# Mutating a minibinder against O-acetyl-ADP-ribose deacetylase

The binder covered an exposed strand edge on O-acetyl-ADP-ribose deacetylase, along with the neighboring helices and loops. The strand offered backbone hydrogen bonds, while the helices presented aliphatic side chains interspersed with acidic ones.

Target sequence: MEIKIQPGDITQVEADAIVNAANSTLLGGGGVDGAIHRVGGPEILAATKELRATVLPDGLPAGQAVATTAGKLPARWVIHTVGPVYSTSEDRSHILASAYRESLKVAADLGATTVAFPAISAGVYGWPMDDAARIAVETVTETLSESEMNITVIFVPFGERATAAFERAVANLEERQ

Starting minibinder, 65 residues: MTEEELKKEVEKRLKKEGIITEKLEVAAVKILPDGSLAAIATRKPSKDDPKKRRVYVLIIFKFER

Here is the predicted structure of the unmutated complex.
């Protein structure tokens, strides 16, 4: 199957595209976003600033994705996407799914054949890890199948809990297929 | 050279070098103060793609010639 789980530091994963769990400003942050900017170097921020100055003056809406140069990362591109903040009063699952789907569409448009994803929205944005992993795996599997994309997806969970959640999500989906 | 002619020349070069695919077109080109080129590519319109879905790729490279 063309879905892999590779726990660890996403900035060290070799792929055609590395997905950044960004915020809507595209101007950097903590967690994965901070690591991507630190390791990738200043060219990534220069590119996102230019996007903000030209086509995204109000920032990148949650559920959308854009790409930039990858700087010094071991990739050709960084795909920046914004996941939703978790809410118990509003079901935002479709926005989280859109972040994965739109990132894959961007990757396909670029001709990327390997794409690495962090666990979007599962950190500071507060998504329960099992639910975030389920949405990620289901959405990626559906998108790859429906669009016949020739892409290998690499999920890059950080830590044992995240890793186990993604492994469960893949196992559960494979039982249904 | 017109702006449209420049966009098409940049688009042709980026496709030839494999930096973007045939699915993308160059929507804007800007020469930055240091002489590098910023090109913004976006998804070509299609009947199956709602006009509101945008794919933006920003590419910065040296324009040494």
């Amino acid at each position: 199957m063309e879905i892999k789980i590779q726990p660890g530091d996403i900035t060290q994963v070799e792929a055609d595209a590395i997905v950044n769990a960004a915020n809507s400003t595209l101007l950097g942050g903590g967690g994965v976003d901070g690591a991507i900017h630190r390791v990738g170097g200043p060219e990534i921020l220069a590119a996102t600033k230019e996007l903000r100055a030209t086509v995204l003056p109000d920032g990148l809406p949650a559920g959308q994705a854009v790409a930039t140069t990858a700087g010094k990362l071991p990739a050709r591109w960084v795909i920046h996407t914004v996941g939703p903040v978790y809410s118990t009063s509003e079901d935002r699952s479709h926005i989280l799914a859109s972040a994965y789907r739109e990132s894959l569409k961007v990757a396909a448009d670029l001709g990327a054949t390997t794409v690495a994803f962090p666990a979007i929205s599962a950190g500071v944005y507060g998504w329960p890890m099992d639910d975030a992993a389920r949405i990620a795996v289901e959405t990626v599997t559906e998108t790859l199948s429906e669009s016949e994309m020739n892409i290998t997806v690499i999920f890059v969970p950080f830590g044992e809990r995240a890793t186990a959640a993604f492994e469960r999500a893949v196992a559960n989906l494979e039982e249904r297929q | 050279m017109t702006e449209e002619e420049l966009k098409k020349e940049v688009e042709k070069r980026l496709k030839k070098e494999g930096i973007i695919t045939e699915k993308l077109e160059v929507a804007a080109v800007k020469i930055l103060p240091d002489g590098s080129l910023a090109a913004i590519a976006t998804r070509k319109p299609s009947k199956d793609d709602p006009k509101k879905r945008r794919v933006y790729v920003l590419i910065i490279f040296k324009f040494e010639r």

All structures and binding effects described here were computed, and none was measured experimentally.

In the starting model, the binder's third strand paired with the target backbone at Ala67 and Thr69. Its side chains lay against target Ala47, Glu50 and Leu51 in one helical patch, and Val106 and Leu110 in another. Each mutant was made from, and compared with, the best design so far, the incumbent.

## Tyrosine in place of Lys30

When introduced into this binder, tyrosine in place of Lys30 was predicted to impair binding. The lysine, on the first strand, had rested against target Glu50 and formed a salt bridge with it. Tyrosine cannot supply that charge, a plausible cause, although the mutant could not be placed reliably on the target. Lys30 stayed.

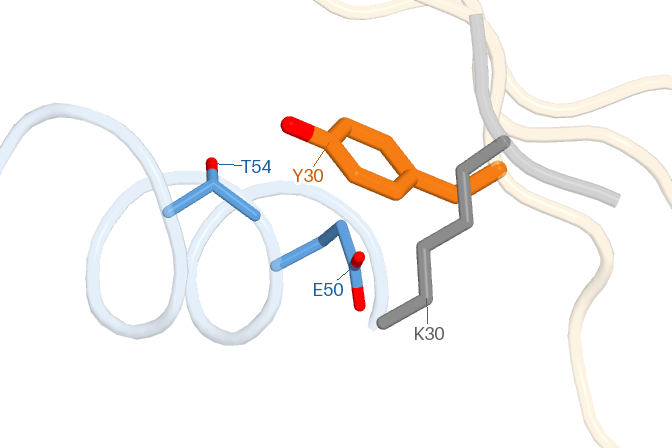
Tyrosine (orange) in place of binder Lys30 (gray), with target Glu50 and Thr54 (blue). Only one of the repeated predictions is pictured each time, with dashes for its possible hydrogen bonds; only those that persist from model to model count as bonds in the text.

## Arginine in place of Ala38, tryptophan in place of Val55

In this model, arginine in place of Ala38 with tryptophan in place of Val55 appeared to leave the binder worse at binding. Binder Ala38, on the second strand, had made no lasting contact, while binder Val55, on the third, had touched target Val106. No dependable binding mode emerged. Either larger side chain might have been hard to accommodate, and both were dropped.

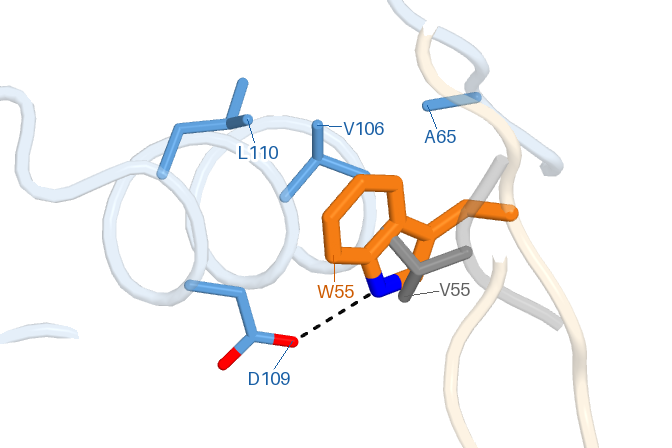
Tryptophan in place of binder Val55, with target Ala65, Val106, Asp109 and Leu110.

## Valine in place of Ile19

Next came valine in place of Ile19, and predicted binding was essentially unaffected. This binder loop residue had only grazed target Trp77 and Leu110, and valine similarly brushed Arg76 and Trp77. There was apparently little packing to lose by shortening it. The incumbent remained.

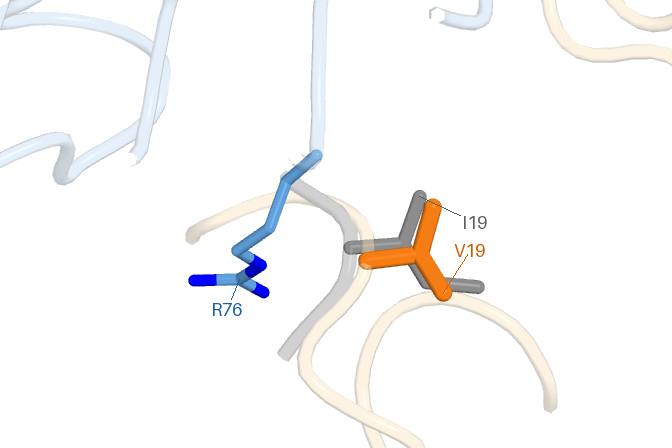
Valine in place of binder Ile19, with target Arg76.

## Glutamate in place of Arg53

With glutamate in place of Arg53, the complex was predicted to form about as readily. The binder's loop arginine had lain against target Glu102 and Lys105, and glutamate put a like charge near Glu102. That ought to be repulsive, but perhaps solvent or loop mobility softened the effect. Arg53 was retained.

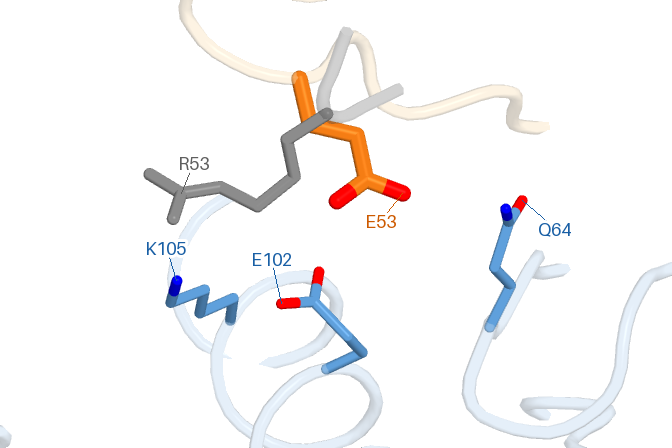
Glutamate in place of binder Arg53, with target Gln64, Glu102 and Lys105.

## Alanine in place of Val57

Relative to the incumbent, alanine in place of Val57 seemed to leave modelled complex formation unaffected. On the binder's third strand, valine had touched target Ala67 and Leu110, whereas alanine reached only Ala67. The Leu110 contact thus looked dispensable at this position, but the mutation was not adopted.

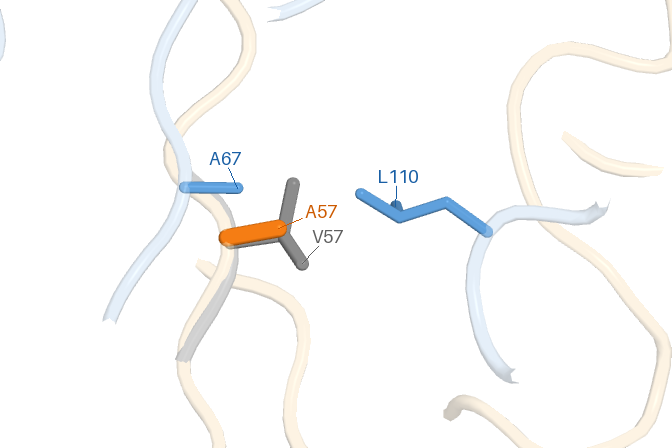
Alanine in place of binder Val57, with target Ala67 and Leu110.

## Leucine in place of Ile19

For the mutant with leucine in place of Ile19, binding was expected to be stronger than the incumbent's. Where isoleucine had skimmed the surface, leucine made a backbone hydrogen bond to target Trp77. Binder Glu17 also gained a backbone hydrogen bond to target Arg76, though binder Val57 lost its contact with target Ala67. Moving the side chain's branch away from the backbone may have let the loop settle more favorably. This mutant became the incumbent.

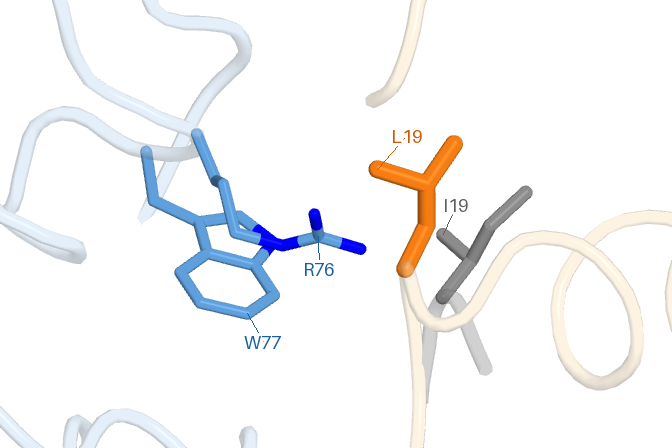
Leucine in place of binder Ile19, with target Arg76 and Trp77.

## Glutamine in place of Ile60

Introducing glutamine in place of Ile60 severely impaired predicted binding. The isoleucine, on the binder's third strand, had covered target Ala46 and Ala47, and the mutant had no trustworthy docked position. Alanine methyl groups offer a polar amide nothing to bond with, so the loss of hydrophobic cover was a likely cause. Ile60 stayed.

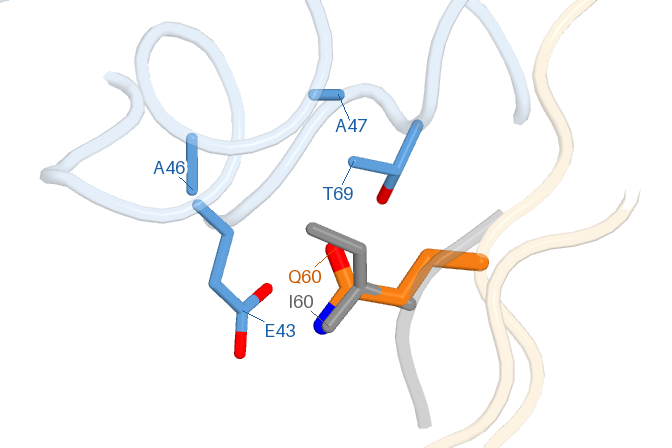
Glutamine in place of binder Ile60, with target Glu43, Ala46, Ala47 and Thr69.

## Methionine in place of Leu58

In the model, methionine in place of Leu58 appeared to leave the binder far better at binding. Both residues sat on the third strand against target Ala47, Glu50 and Leu51, and both paired with the backbone of target Ala67 and Thr69. The new packing lay elsewhere, with binder Ile40, Val57 and Ile60 meeting target Val55, Ala67 and Thr69, respectively. The longer, unbranched methionine may have conformed better to the helix and helped seat the surrounding sheet. It was carried forward with Leu19.

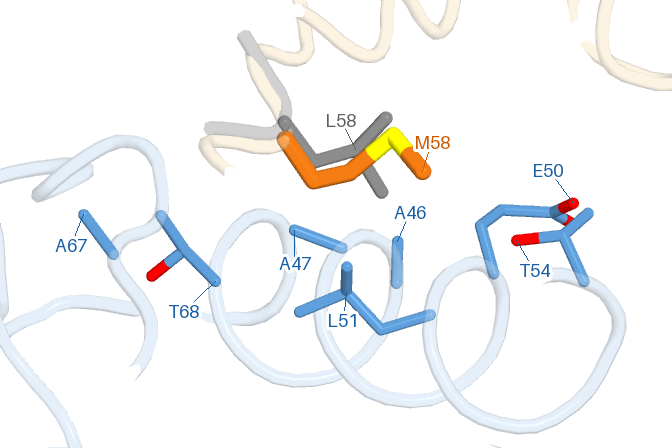
Methionine in place of binder Leu58, with target residues including Ala47, Glu50, Leu51 and Ala67.

## Isoleucine in place of Met58

Isoleucine in place of Met58 was then examined, and it greatly diminished predicted binding. The residue kept the same partners and backbone pairing. Binder Ile60 lost its packing against target Thr69, while binder Ile40 picked up target Thr54. These modest shifts hardly explained so large an effect, though the preference for methionine over both leucine and isoleucine suggested that branched side chains fitted less well. Met58 remained.

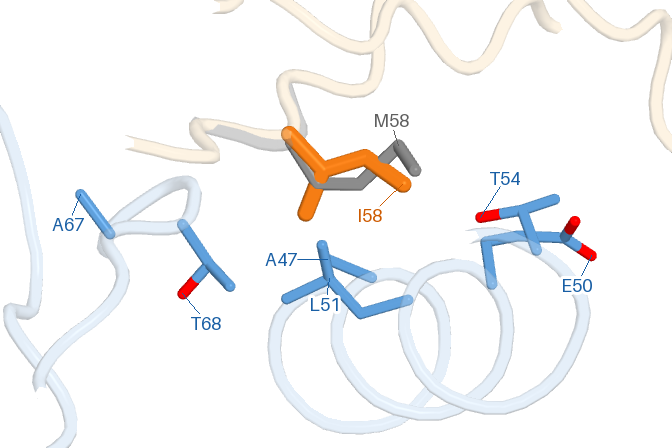
Isoleucine in place of binder Met58, with target residues including Ala47, Glu50, Leu51 and Thr54.

## Lysine in place of Leu19

With lysine in place of Leu19, the complex was predicted to form far less readily. The binder's backbone hydrogen bond to target Trp77 survived, so the contacts did not account for the result. Lysine was the only charged residue tried here, and partly shielding its charge from water may have been costly. Leu19 was kept.

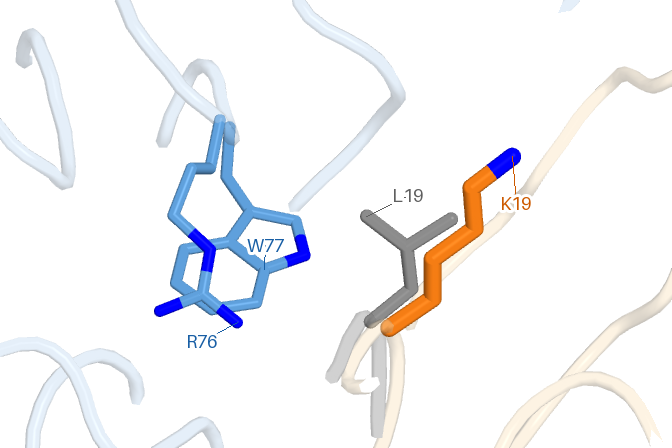
Lysine in place of binder Leu19, with target Arg76 and Trp77.

## Histidine in place of Leu37, isoleucine in place of Tyr56

Relative to the incumbent, histidine in place of Leu37 with isoleucine in place of Tyr56 seemed to favor complex formation in the model. Binder position 37, on the second strand, had no persistent target contact before or after. On the third strand, position 56 kept its backbone pairing with target Ala67, but its packing moved from target Val55 and Val66 to Leu110, a natural partner for an aliphatic side chain.

Nearby, binder Arg54 gained a salt bridge to target Glu102, binder Arg43 settled against target Asp109, and the binder's Val55 met the target's Val55. Binder Ile60 gave up its packing against target Thr69. This suggested some reseating of the sheet, but neither mutation was tested alone, so the credit belonged to the pair. Both entered the incumbent.

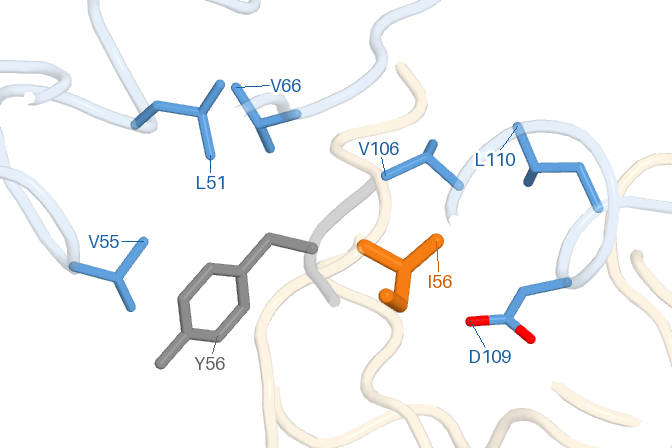
Isoleucine in place of binder Tyr56, with target residues including Val55, Val66 and Leu110.

## Methionine in place of Thr21

With methionine in place of Thr21, binding was expected to be weaker than the incumbent's. The binder's loop threonine had hydrogen-bonded to the backbone of target Asp109 and touched Leu110. Methionine spread over target Asp109, Leu110 and Gly111 but lost that bond. Target Asp109 gained a salt bridge from binder Lys23 and packing from binder Lys23 and Ile56, apparently without making up for the missing hydroxyl. The mutation was discarded.

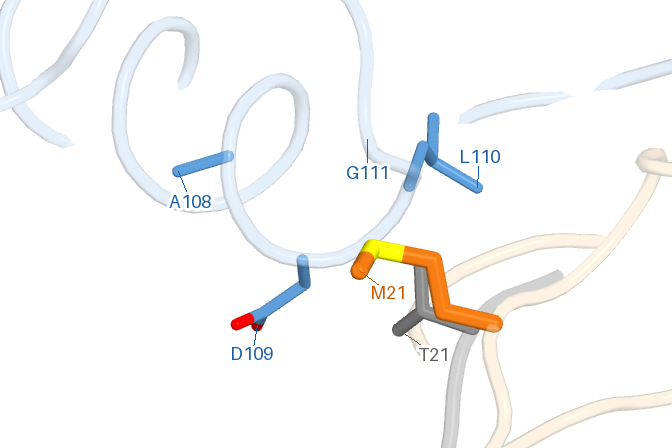
Methionine in place of binder Thr21, with target Ala108, Asp109, Leu110 and Gly111.

## Serine in place of Thr21

When introduced into the binder, serine in place of Thr21 had no appreciable effect on predicted binding. Serine kept the hydrogen bond to the target's Asp109 backbone while losing contact with Leu110. Elsewhere, binder Ile59 met target Thr69, binder Ile60 lost its backbone bond to that residue, and binder Arg43 lost its packing against target Asp109. Set beside the methionine result, this suggested that the hydroxyl mattered more than nonpolar bulk. Thr21 stayed.

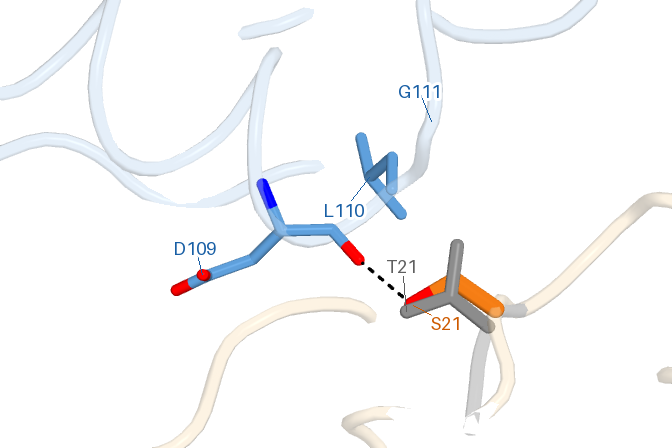
Serine in place of binder Thr21, with target Asp109, Leu110 and Gly111.

## Serine in place of Thr21, lysine in place of Arg43

In this model, serine in place of Thr21 with lysine in place of Arg43 appeared to leave the binder no better or worse at binding. Serine again bonded to the target's Asp109 backbone, and this time also touched Leu110. Lysine, on the binder's second strand, reproduced arginine's packing and salt bridge with target Asp109, so either cation seemed adequate. Neither mutation was kept.

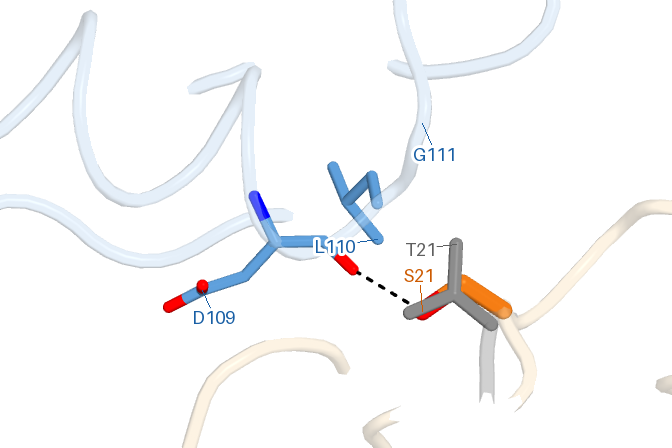
Serine in place of binder Thr21, with target Asp109, Leu110 and Gly111.

## Serine in place of Ile60

Serine in place of Ile60 came next, and predicted binding was sharply diminished. Isoleucine had rested on target Ala47 and made a backbone hydrogen bond to Thr69, whereas serine only just reached Thr69. Binder Leu32 also lost contact with target Glu50. As with glutamine, a polar residue seemed unable to hold this part of the strand against the helix. Ile60 was retained.

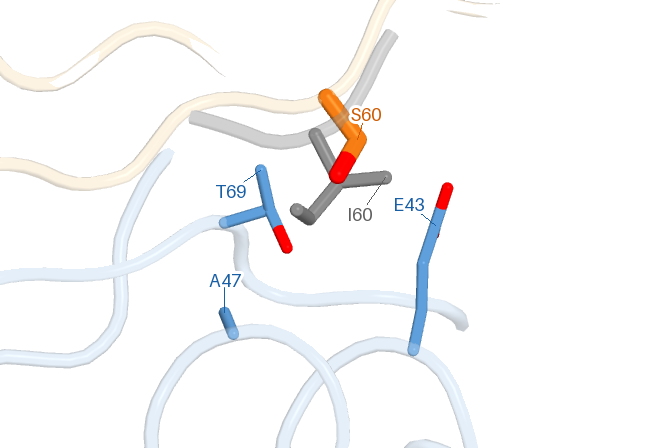
Serine in place of binder Ile60, with target Glu43, Ala47 and Thr69.

## Serine in place of Thr21, arginine in place of Lys23

With serine in place of Thr21 and arginine in place of Lys23, the complex was predicted to form about as readily. Serine preserved the bond to the target's Asp109 backbone but not the Leu110 contact. Arginine, like the loop lysine before it, merely brushed target Asp109. Binder Arg43 lost its packing against that aspartate and binder Arg54 its salt bridge to target Glu102, with no evident net cost. The incumbent stood.

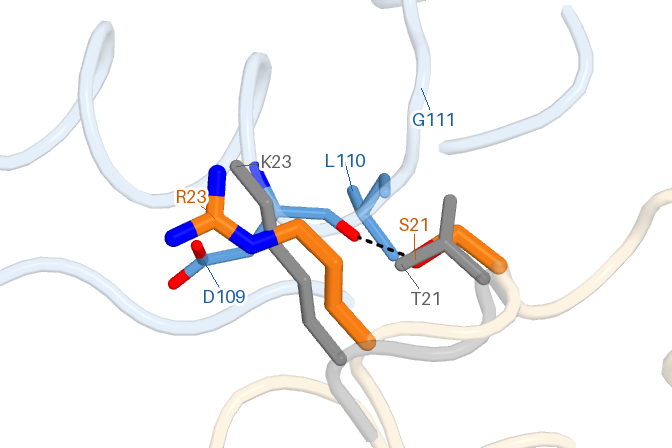
Serine and arginine in place of binder Thr21 and Lys23, with target Asp109, Leu110 and Gly111.

## Tryptophan in place of Val57

Relative to the incumbent, tryptophan in place of Val57 seemed to strongly disfavor modelled complex formation. It kept valine's contacts with target Ala67, Thr68 and Leu110 and added Trp77. Binder Ile60, however, lost its backbone bond to target Thr69 while gaining contact with target Ala46. That bond had been lost without penalty in an earlier mutant, so it was unlikely to be the whole explanation. Since alanine had been tolerated here, the indole was probably too bulky to sit beside the paired strands. Val57 stayed.

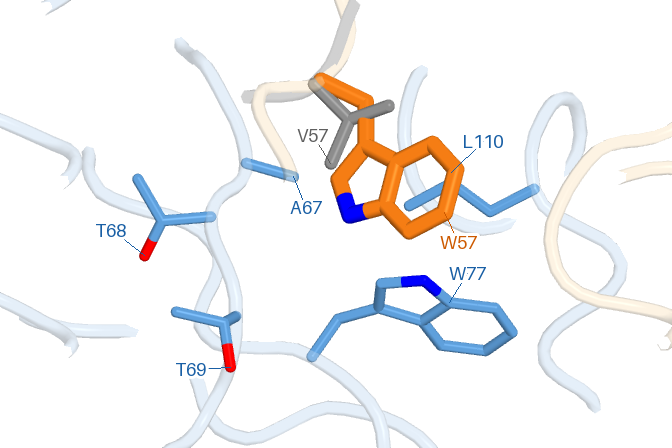
Tryptophan in place of binder Val57, with target Ala67, Thr68, Thr69, Trp77 and Leu110.

## The final design and what the target wanted

The best design carried leucine in place of Ile19, histidine in place of Leu37, isoleucine in place of Tyr56 and methionine in place of Leu58. It was predicted to bind far better than the starting design, and its interface was modelled with confidence.

Final sequence: MTEEELKKEVEKRLKKEGLITEKLEVAAVKILPDGSHAAIATRKPSKDDPKKRRVIVMIIFKFER

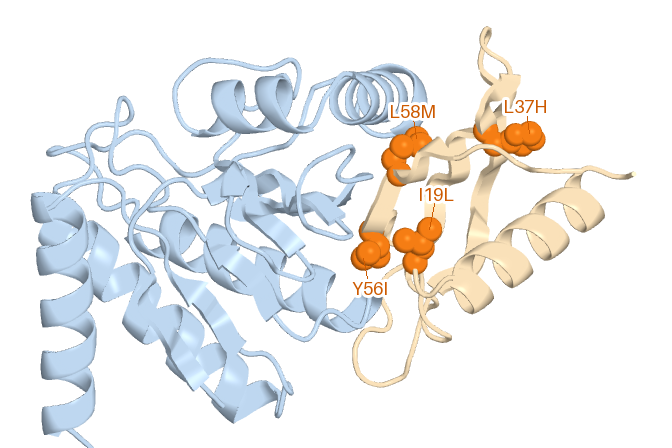
The final complex, with the target in pale blue, the binder in pale orange and the side chains that differ from the start as orange spheres.

The predictions favored a binder strand paired through positions 56 and 58 with target Ala67 and Thr69, and carrying well-fitted hydrophobic side chains. That meant flexible methionine at 58, isoleucine at 60 over target Ala47, and a small residue at 57. Isoleucine at 56 was favored in combination with histidine at 37.

Around that strand, they favored leucine at binder position 19 beside target Trp77, a small hydroxyl residue at 21 for the target's Asp109 backbone, and lysine at 30 opposite target Glu50. Either arginine or lysine served at 43, and binder positions 23 and 53 tolerated the changes tried. The predictions argued against polar residues at 60, branched ones at 58, tryptophan at 57, lysine at 19, methionine at 21, tyrosine at 30, and arginine at 38 combined with tryptophan at 55.